Designing a minibinder against a phosphoglycerate mutase

A tyrosine on the short C-terminal helix of the target, a phosphoglycerate mutase from Alphaproteobacteria, offered a broad aromatic surface at the binding site. The rest of the site mixed nonpolar helical residues with charged side chains and loops. The binder was an 85-residue helical miniprotein. All structures and effects on binding described here were computed, and none was measured.

Target sequence: MPKLLLIRHCQSTGTHPDAPLSEAGAKAAEALITRLRDLAPDAVYSSPYARAHATVRPFAISAGLSVGLDDRLRERVLSDRDLENRLDHVRRSFAEPDYRAPGGESLNETMQRAIAALTDIAAAGHWLPAVSSHRNLIASVLRSMDTAFGFEQWLDLRTPDLFEVELDAGRPIRFVRLDALRGPAAKLYAR

Starting binder sequence: MEKFTEEEIEAILELAYDHFRGQNVDEKTAKKMLKQIREVLTDDKLDDYSREQIRKGLFDGNPEKILYYIGQFLKNNSFEPFILQ

A model of the two together, with the target as the first chain:
């Protein structure tokens, strides 16, 4: 059965498509080289947004792979204007997946374009493609496989975060959350 | 594990500050937000669920989760609005 890696980008400096990774995010992207090498993906795809691309570019270079950009992997457009109480709109989206804020996409619309992209990538003849994308997009795909995936799970997504997704008959059917990079304070709880 | 240790508080503040720097928050605003964060973490009024989630966020290096629960506490207690993504 086809599988792919689904990756939430490392910490960025903002939400604009051109916002770069933060200093900490860039360090995390370098640290991902070893993690991704152990999983040995043979193809790399990304949202065209700078932060998603920059997250996987160090690995891609180290492995001699190009990065395939796919616009369908871009982050959910929540609205075409600044919203007050942004988190309330996100929370509502998990209760009402067809909800749209003005000028925005619903969670279901994001999911549909995400699954189309992941299906095409999984069908491209790779052993294990790695796919870099964003918080809302990933949550929408995971929710398609587990309806209990809601706002709390969206909030729990890490930067970066890693999932292995299995597809069957052109649909995501199962996922496993993989170990990500440990936070700098994890040592406080190691004992 | 009810109260945060001083070591935990300093680690949370460092993680939050790094996050604010990554988000280009100006230094004056960042210092104000760090002061509010410290006050919340030292206050005995956080519920156990929020404390648990903040500790998990610290373990995972997830400042957005930490700041969410701190922000909810401030909002619920009629404090100055907390500016978070």
């Amino acid at each position: 059965m086809p599988k792919l890696l689904l990756i939430r980008h490392c910490q960025s400096t903002g939400t604009h498509p051109d916002a770069p990774l933060s200093e900490a995010g860039a360090k995390a992207a370098e640290a991902l080289i070893t993690r991704l090498r152990d999983l040995a993906p043979d193809a790399v795809y990304s949202s065209p947004y700078a932060r998603a691309h920059a997250t996987v570019r160090p690995f891609a270079i180290s492995a001699g792979l190009s990065v395939g950009l796919d616009d369908r992997l871009r982050e959910r457009v929540l609205s075409d204007r600044d919203l007050e109480n942004r988190l309330d709109h996100v929370r509502r989206s998990f209760a009402e997946p067809d909800y749209r804020a003005p000028g925005g996409e619903s969670l279901n619309e994001t999911m549909q374009r995400a699954i189309a992209a992941l299906t095409d990538i999984a069908a491209a003849g790779h052993w294990l493609p790695a796919v870099s994308s964003h918080r809302n997009l990933i949550a929408s795909v995971l929710r398609s496989m587990d309806t209990a995936f809601g706002f709390e799970q969206w909030l729990d997504l890490r930067t970066p975060d890693l999932f292995e997704v299995e597809l069957d008959a052109g649909r995501p059917i199962r996922f496993v959350r993989l170990d990500a990079l440990r936070g700098p304070a994890a040592k406080l709880y190691a004992r | 594990m009810e109260k945060f240790t001083e070591e935990e508080i300093e680690a949370i503040l460092e993680l939050a500050y790094d996050h604010f720097r990554g988000q280009n928050v100006d230094e004056k605003t960042a210092k104000k937000m760090l002061k509010q964060i410290r006050e919340v973490l030292t206050d005995d009024k956080l519920d156990d669920y929020s404390r648990e989630q903040i500790r998990k966020g610290l373990f995972d290096g997830n400042p957005e989760k930490i700041l969410y629960y701190i922000g909810q506490f401030l909002k619920n207690n009629s404090f100055e609005p907390f500016i978070l993504q």

That tyrosine was target Y189, and binder E8, L58 and F59 gathered around it in the starting model. Binder helix 4 lay against target L155, while binder H19 and Q23 reached the target loop at Q11 and S12. Each variant was compared with the reference, meaning the best design up to that point. Substitutions always refer to the binder.

G22L, in helix 1, was predicted to be highly beneficial. The glycine had only grazed target S12, T13 and S22, whereas leucine packed against Q11 and T13. Glycine is flexible and a poor helix former, so the replacement may have steadied the helix as well as adding contact. Although binder E7 lost target L188 and binder E64 lost its salt bridge to target R8, this variant became the reference.

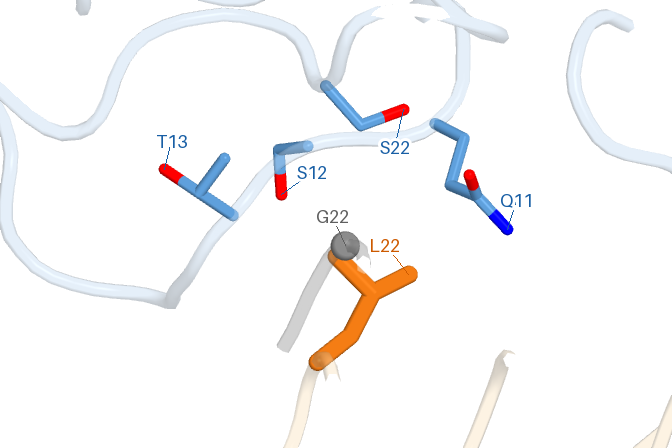
G22L beside target Q11, S12, T13 and S22, with the old side chain in gray, the new one in orange and target residues in blue. In every panel, a dashed line is a polar contact in that particular model; the text follows the consensus of the predictions, so the two can differ.

Combining E8K in helix 1 with E64L and Y68M in helix 4 was expected to hurt badly. E8 had hydrogen-bonded to target Y189, E64 had paired with target R135, and Y68 had hydrogen-bonded to target R91 while resting on F151 and L155. The variant could not be placed reliably on the target, so its new contacts were unknown and no single substitution could be blamed.

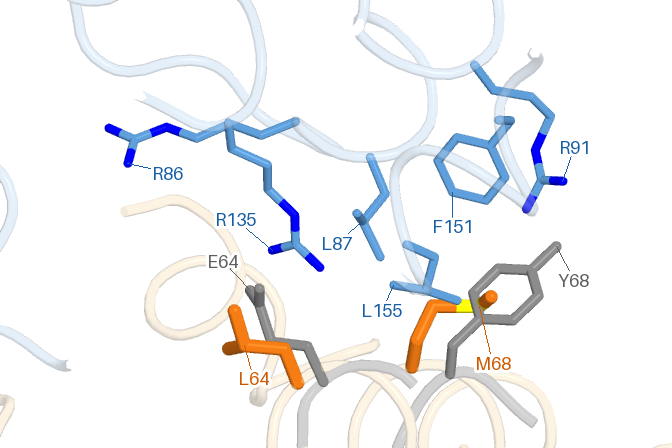
Y68M and E64L with target R86, L87, R91, R135, F151 and L155.

N62W, Y68M and Q85S together were also predicted to be strongly deleterious. Loop residue N62 had donated a hydrogen bond to the backbone of target L155, and the terminal Q85 had lain against target N85 and R86. Again the binding geometry became uncertain. Sharing Y68M with the previous variant cast suspicion on that substitution without isolating it.

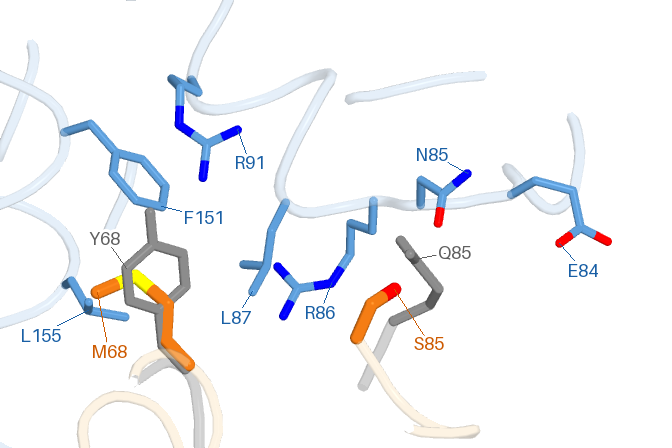
Y68M and Q85S, with the variant laid onto the earlier pose, near target N85, R86, L87, R91, F151 and L155.

With K65A, in helix 4, the modelled interaction got stronger. Alanine gave up the lysine's salt bridge to target D156 but still packed on L155. Binder Y69 gained contact with target L155 and a hydrogen bond to E152, binder E7 returned to target L188, and binder D60 no longer sat near the like charge of target D156. A small, helix-favoring residue may have let its neighbors settle better. K65A was carried forward.

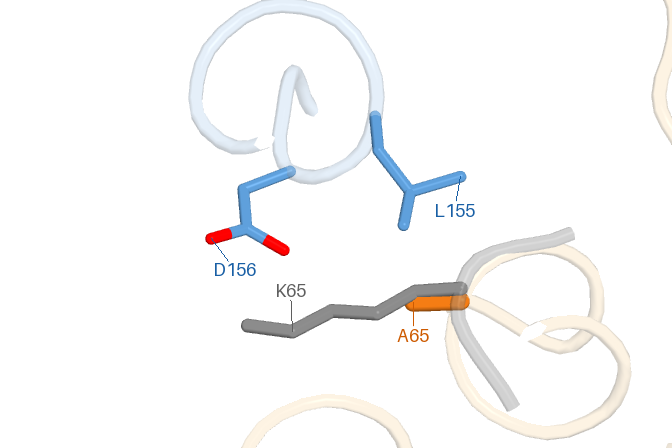
K65A next to target L155 and D156.

Y68D, also in helix 4, was expected to hurt severely. The tyrosine had covered target L87, F151 and L155 and hydrogen-bonded to R91; with aspartate, no dependable pose emerged. Here position 68 was changed alone. A short, charged side chain presumably could not cover that nonpolar patch, even with an arginine nearby, and the loss of the ring would fit both methionine variants too.

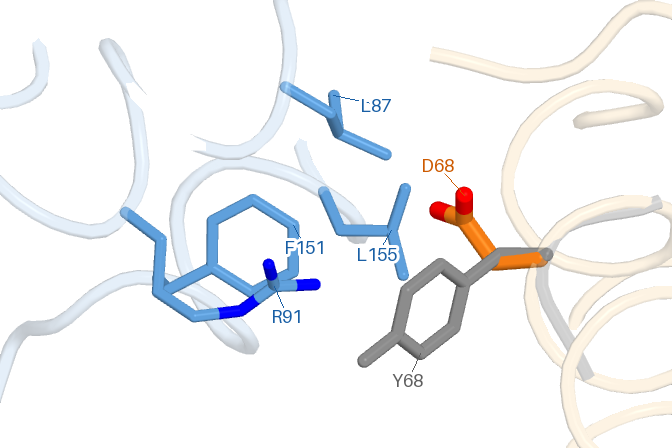
Y68D, with the variant laid onto the earlier pose, among target L87, R91, F151 and L155.

The modelled interaction got much weaker with D60Q, N62E and E64L, which spanned the turn from helix 3 into helix 4. Q60 stayed against target R158. E62 exchanged the hydrogen bond to the target L155 backbone for contact with R158 and hydrogen bonds to T159. L64 packed on target L155 but could not keep the salt bridge to R135. The new contacts apparently did not repay the lost ones, though the individual effects remained entangled.

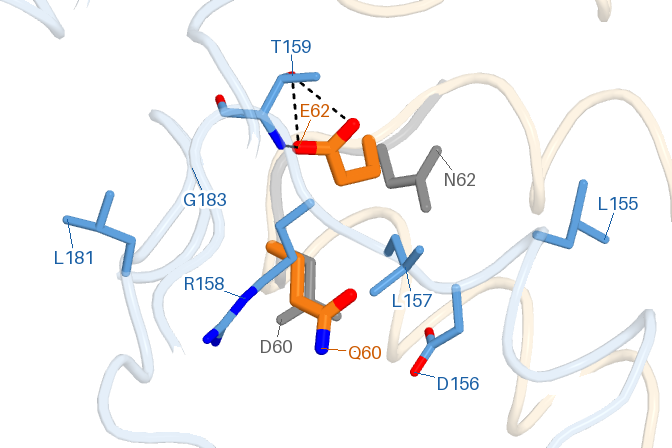
N62E and D60Q near target L155, D156, L157, R158 and T159.

L58F, in helix 3, was predicted to be deleterious. Phenylalanine kept the leucine's contacts with target A185 and Y189 and added L188. However, binder R55 lost target Y189, binder F59 lost target R191, and binder L22 lost target T13. The larger ring may have shifted the binder, giving up more fit elsewhere than it gained locally.

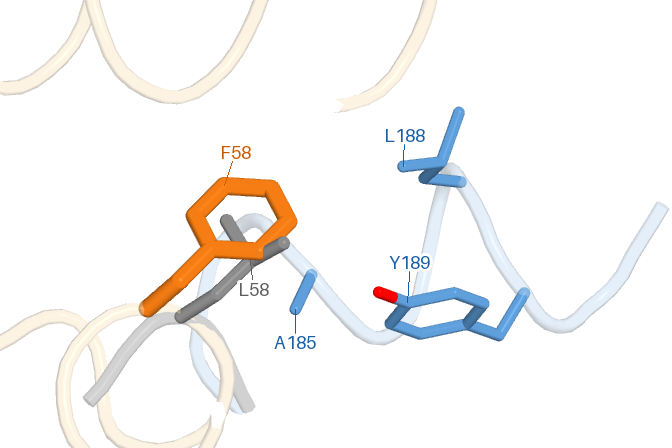
L58F against target A185, L188 and Y189.

A variant carrying E7D in helix 1 and L84F and Q85A in the tail was expected to hurt. The shorter D7 hardly reached target L188. Position 84 lost its backbone hydrogen bond to target R135 and position 85 its packing on target E75, and neither new residue held a lasting contact. Binder E80 also left target L87. The tail seemed to have loosened, but E7D could have contributed too.

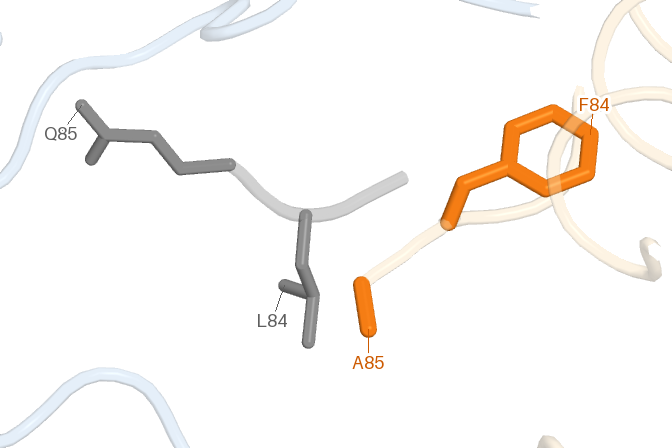
Q85A and L84F, with the old binder laid onto the new pose and no target residue close enough to be drawn.

E8W, in helix 1, made the modelled interaction weaker. Tryptophan packed on target L188 and Y189 but lost the glutamate's hydrogen bond to Y189, and binder L58 came away from that tyrosine. As with L58F, extra bulk beside the target's terminal helix appeared to disturb an existing fit.

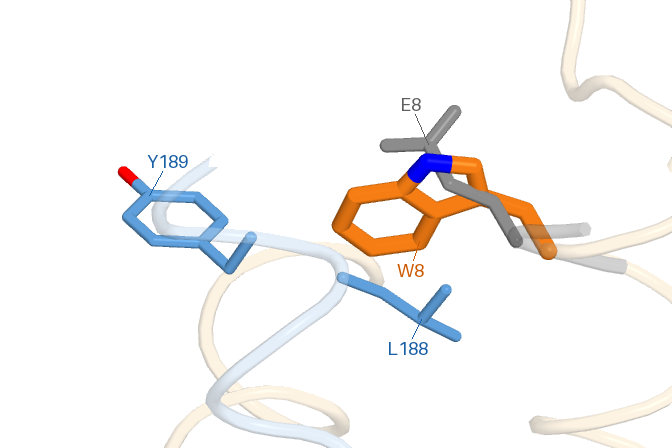
E8W beside target L188 and Y189.

A11L and L22A in helix 1, together with T42K in helix 2, were predicted to be beneficial. L11 packed on target A185 and L188, which alanine had merely brushed. A22 gave up the leucine's packing and only skimmed the target loop, but binder H19 gained a hydrogen bond to target Q11, and binder Q23 gained one to the target S12 backbone along with packing on T13. Position 42 had no persistent target contact before or after. Filling a gap at 11 and making room at 22 were both plausible explanations, and neither was tested alone. All three substitutions entered the reference.

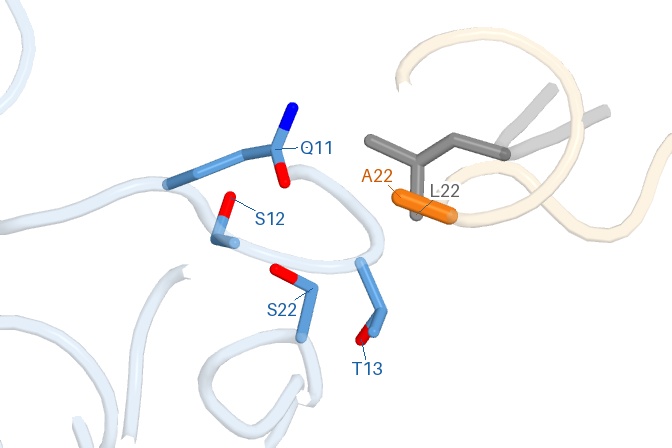
L22A near target Q11, S12, T13 and S22.

Q23E, in helix 1, was expected to hurt greatly. Glutamine had hydrogen-bonded to the backbone of target S12 and packed on T13, whereas glutamate kept only a faint touch on T13. The two side chains are similar in shape, but only glutamine has an amide that can donate a hydrogen bond. Losing that donor and bringing a charge to the loop probably explained the result.

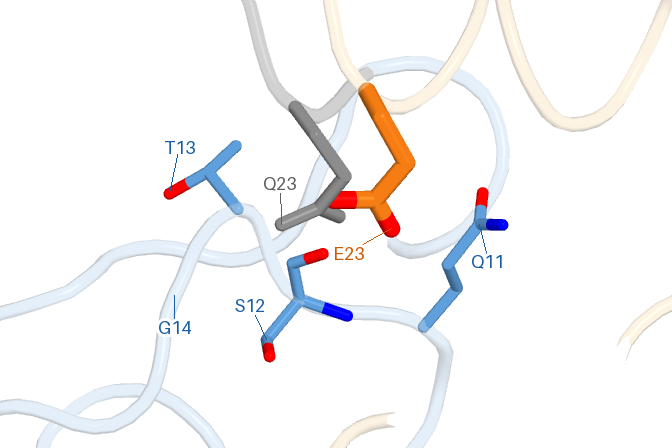
Q23E alongside target Q11, S12, T13 and G14.

The modelled interaction became far weaker with A22G. Both residues touched the target loop only lightly, so direct contact explained little. Binder Q23 lost its packing on target T13, and the distant binder E80 lost contacts with target N85 and R86. Glycine had now fared much worse than both leucine and alanine, suggesting that this position mattered for holding helix 1 in shape.

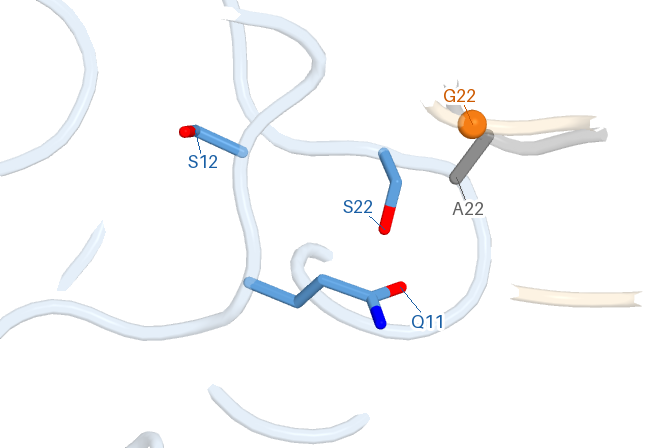
A22G near target Q11, S12 and S22.

H19F, L58M and Y69L, in helices 1, 3 and 4 respectively, were jointly predicted to be highly deleterious. F19 packed on target Q11 but could not make the histidine's hydrogen bond. M58 kept target A185 and traded Y189 for L188, while L69 no longer held target L155. Binder L11 also lost target A185. Separate parts of the interface changed at once, so the cost could not be divided among them.

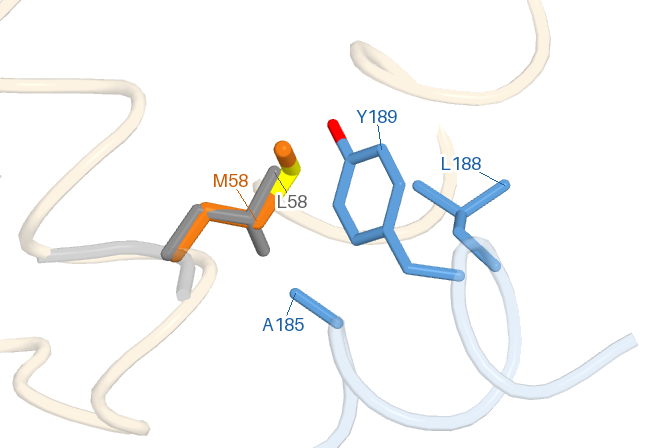
L58M with target A185, L188 and Y189.

R55H, in helix 3, was expected to hurt a great deal. Arginine had lain against target Y189, and histidine made no stable contact with the target. Binder F59 also lost target R182, and binder I83 lost target W154. Arginine's length and flat, charged end suit an aromatic partner, and histidine was probably too short to substitute.

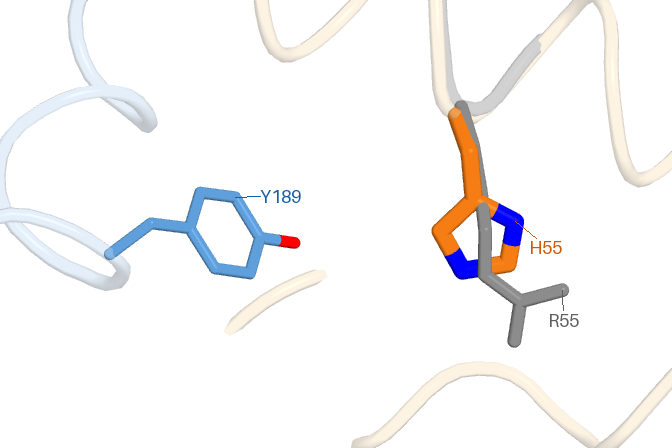
R55H and target Y189.

A65N, in helix 4, was predicted to be deleterious. Asparagine kept the packing on target L155 and added a hydrogen bond to D156, so the contacts alone did not explain the outcome. Both lysine and asparagine had engaged D156, yet both fared worse than alanine. The cost of stripping water from a polar group beside L155, and asparagine's poor helix propensity, may have outweighed the bond.

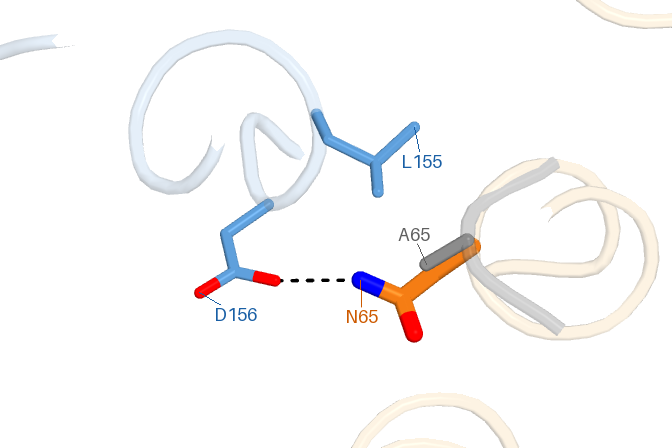
A65N next to target L155 and D156.

The best design overall was the variant that introduced A11L, L22A and T42K. Relative to the start it carried A11L, G22A, T42K and K65A. Its predicted interaction was far stronger than that of the starting design, and its interface was modelled with confidence.

Final binder sequence: MEKFTEEEIELILELAYDHFRAQNVDEKTAKKMLKQIREVLKDDKLDDYSREQIRKGLFDGNPEAILYYIGQFLKNNSFEPFILQ

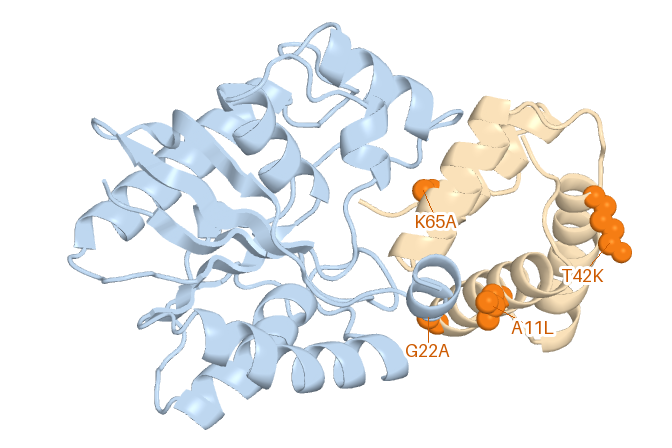
The final complex, with the target in pale blue, the binder in pale orange and side chains that differ from the start as orange spheres.

The predictions favored tyrosine at binder position 68, covering target L87, F151 and L155 and hydrogen-bonding to R91, with a small alanine nearby at 65. Around target Y189 and its helix, they favored glutamate at 8, a long arginine at 55 and leucine at 58. At the target loop from Q11 to T13, they favored a neutral hydrogen-bond donor at 23 and a helix-forming residue at 22. Support for L11, H19, N62, E64, Y69 and the native tail was less direct, because these positions changed only in combinations. The predictions argued against glycine at 22, acidic residues at 23 or 68, larger aromatic rings at 8 or 58, histidine at 55, and lysine or asparagine at 65, even when such a residue made an additional contact.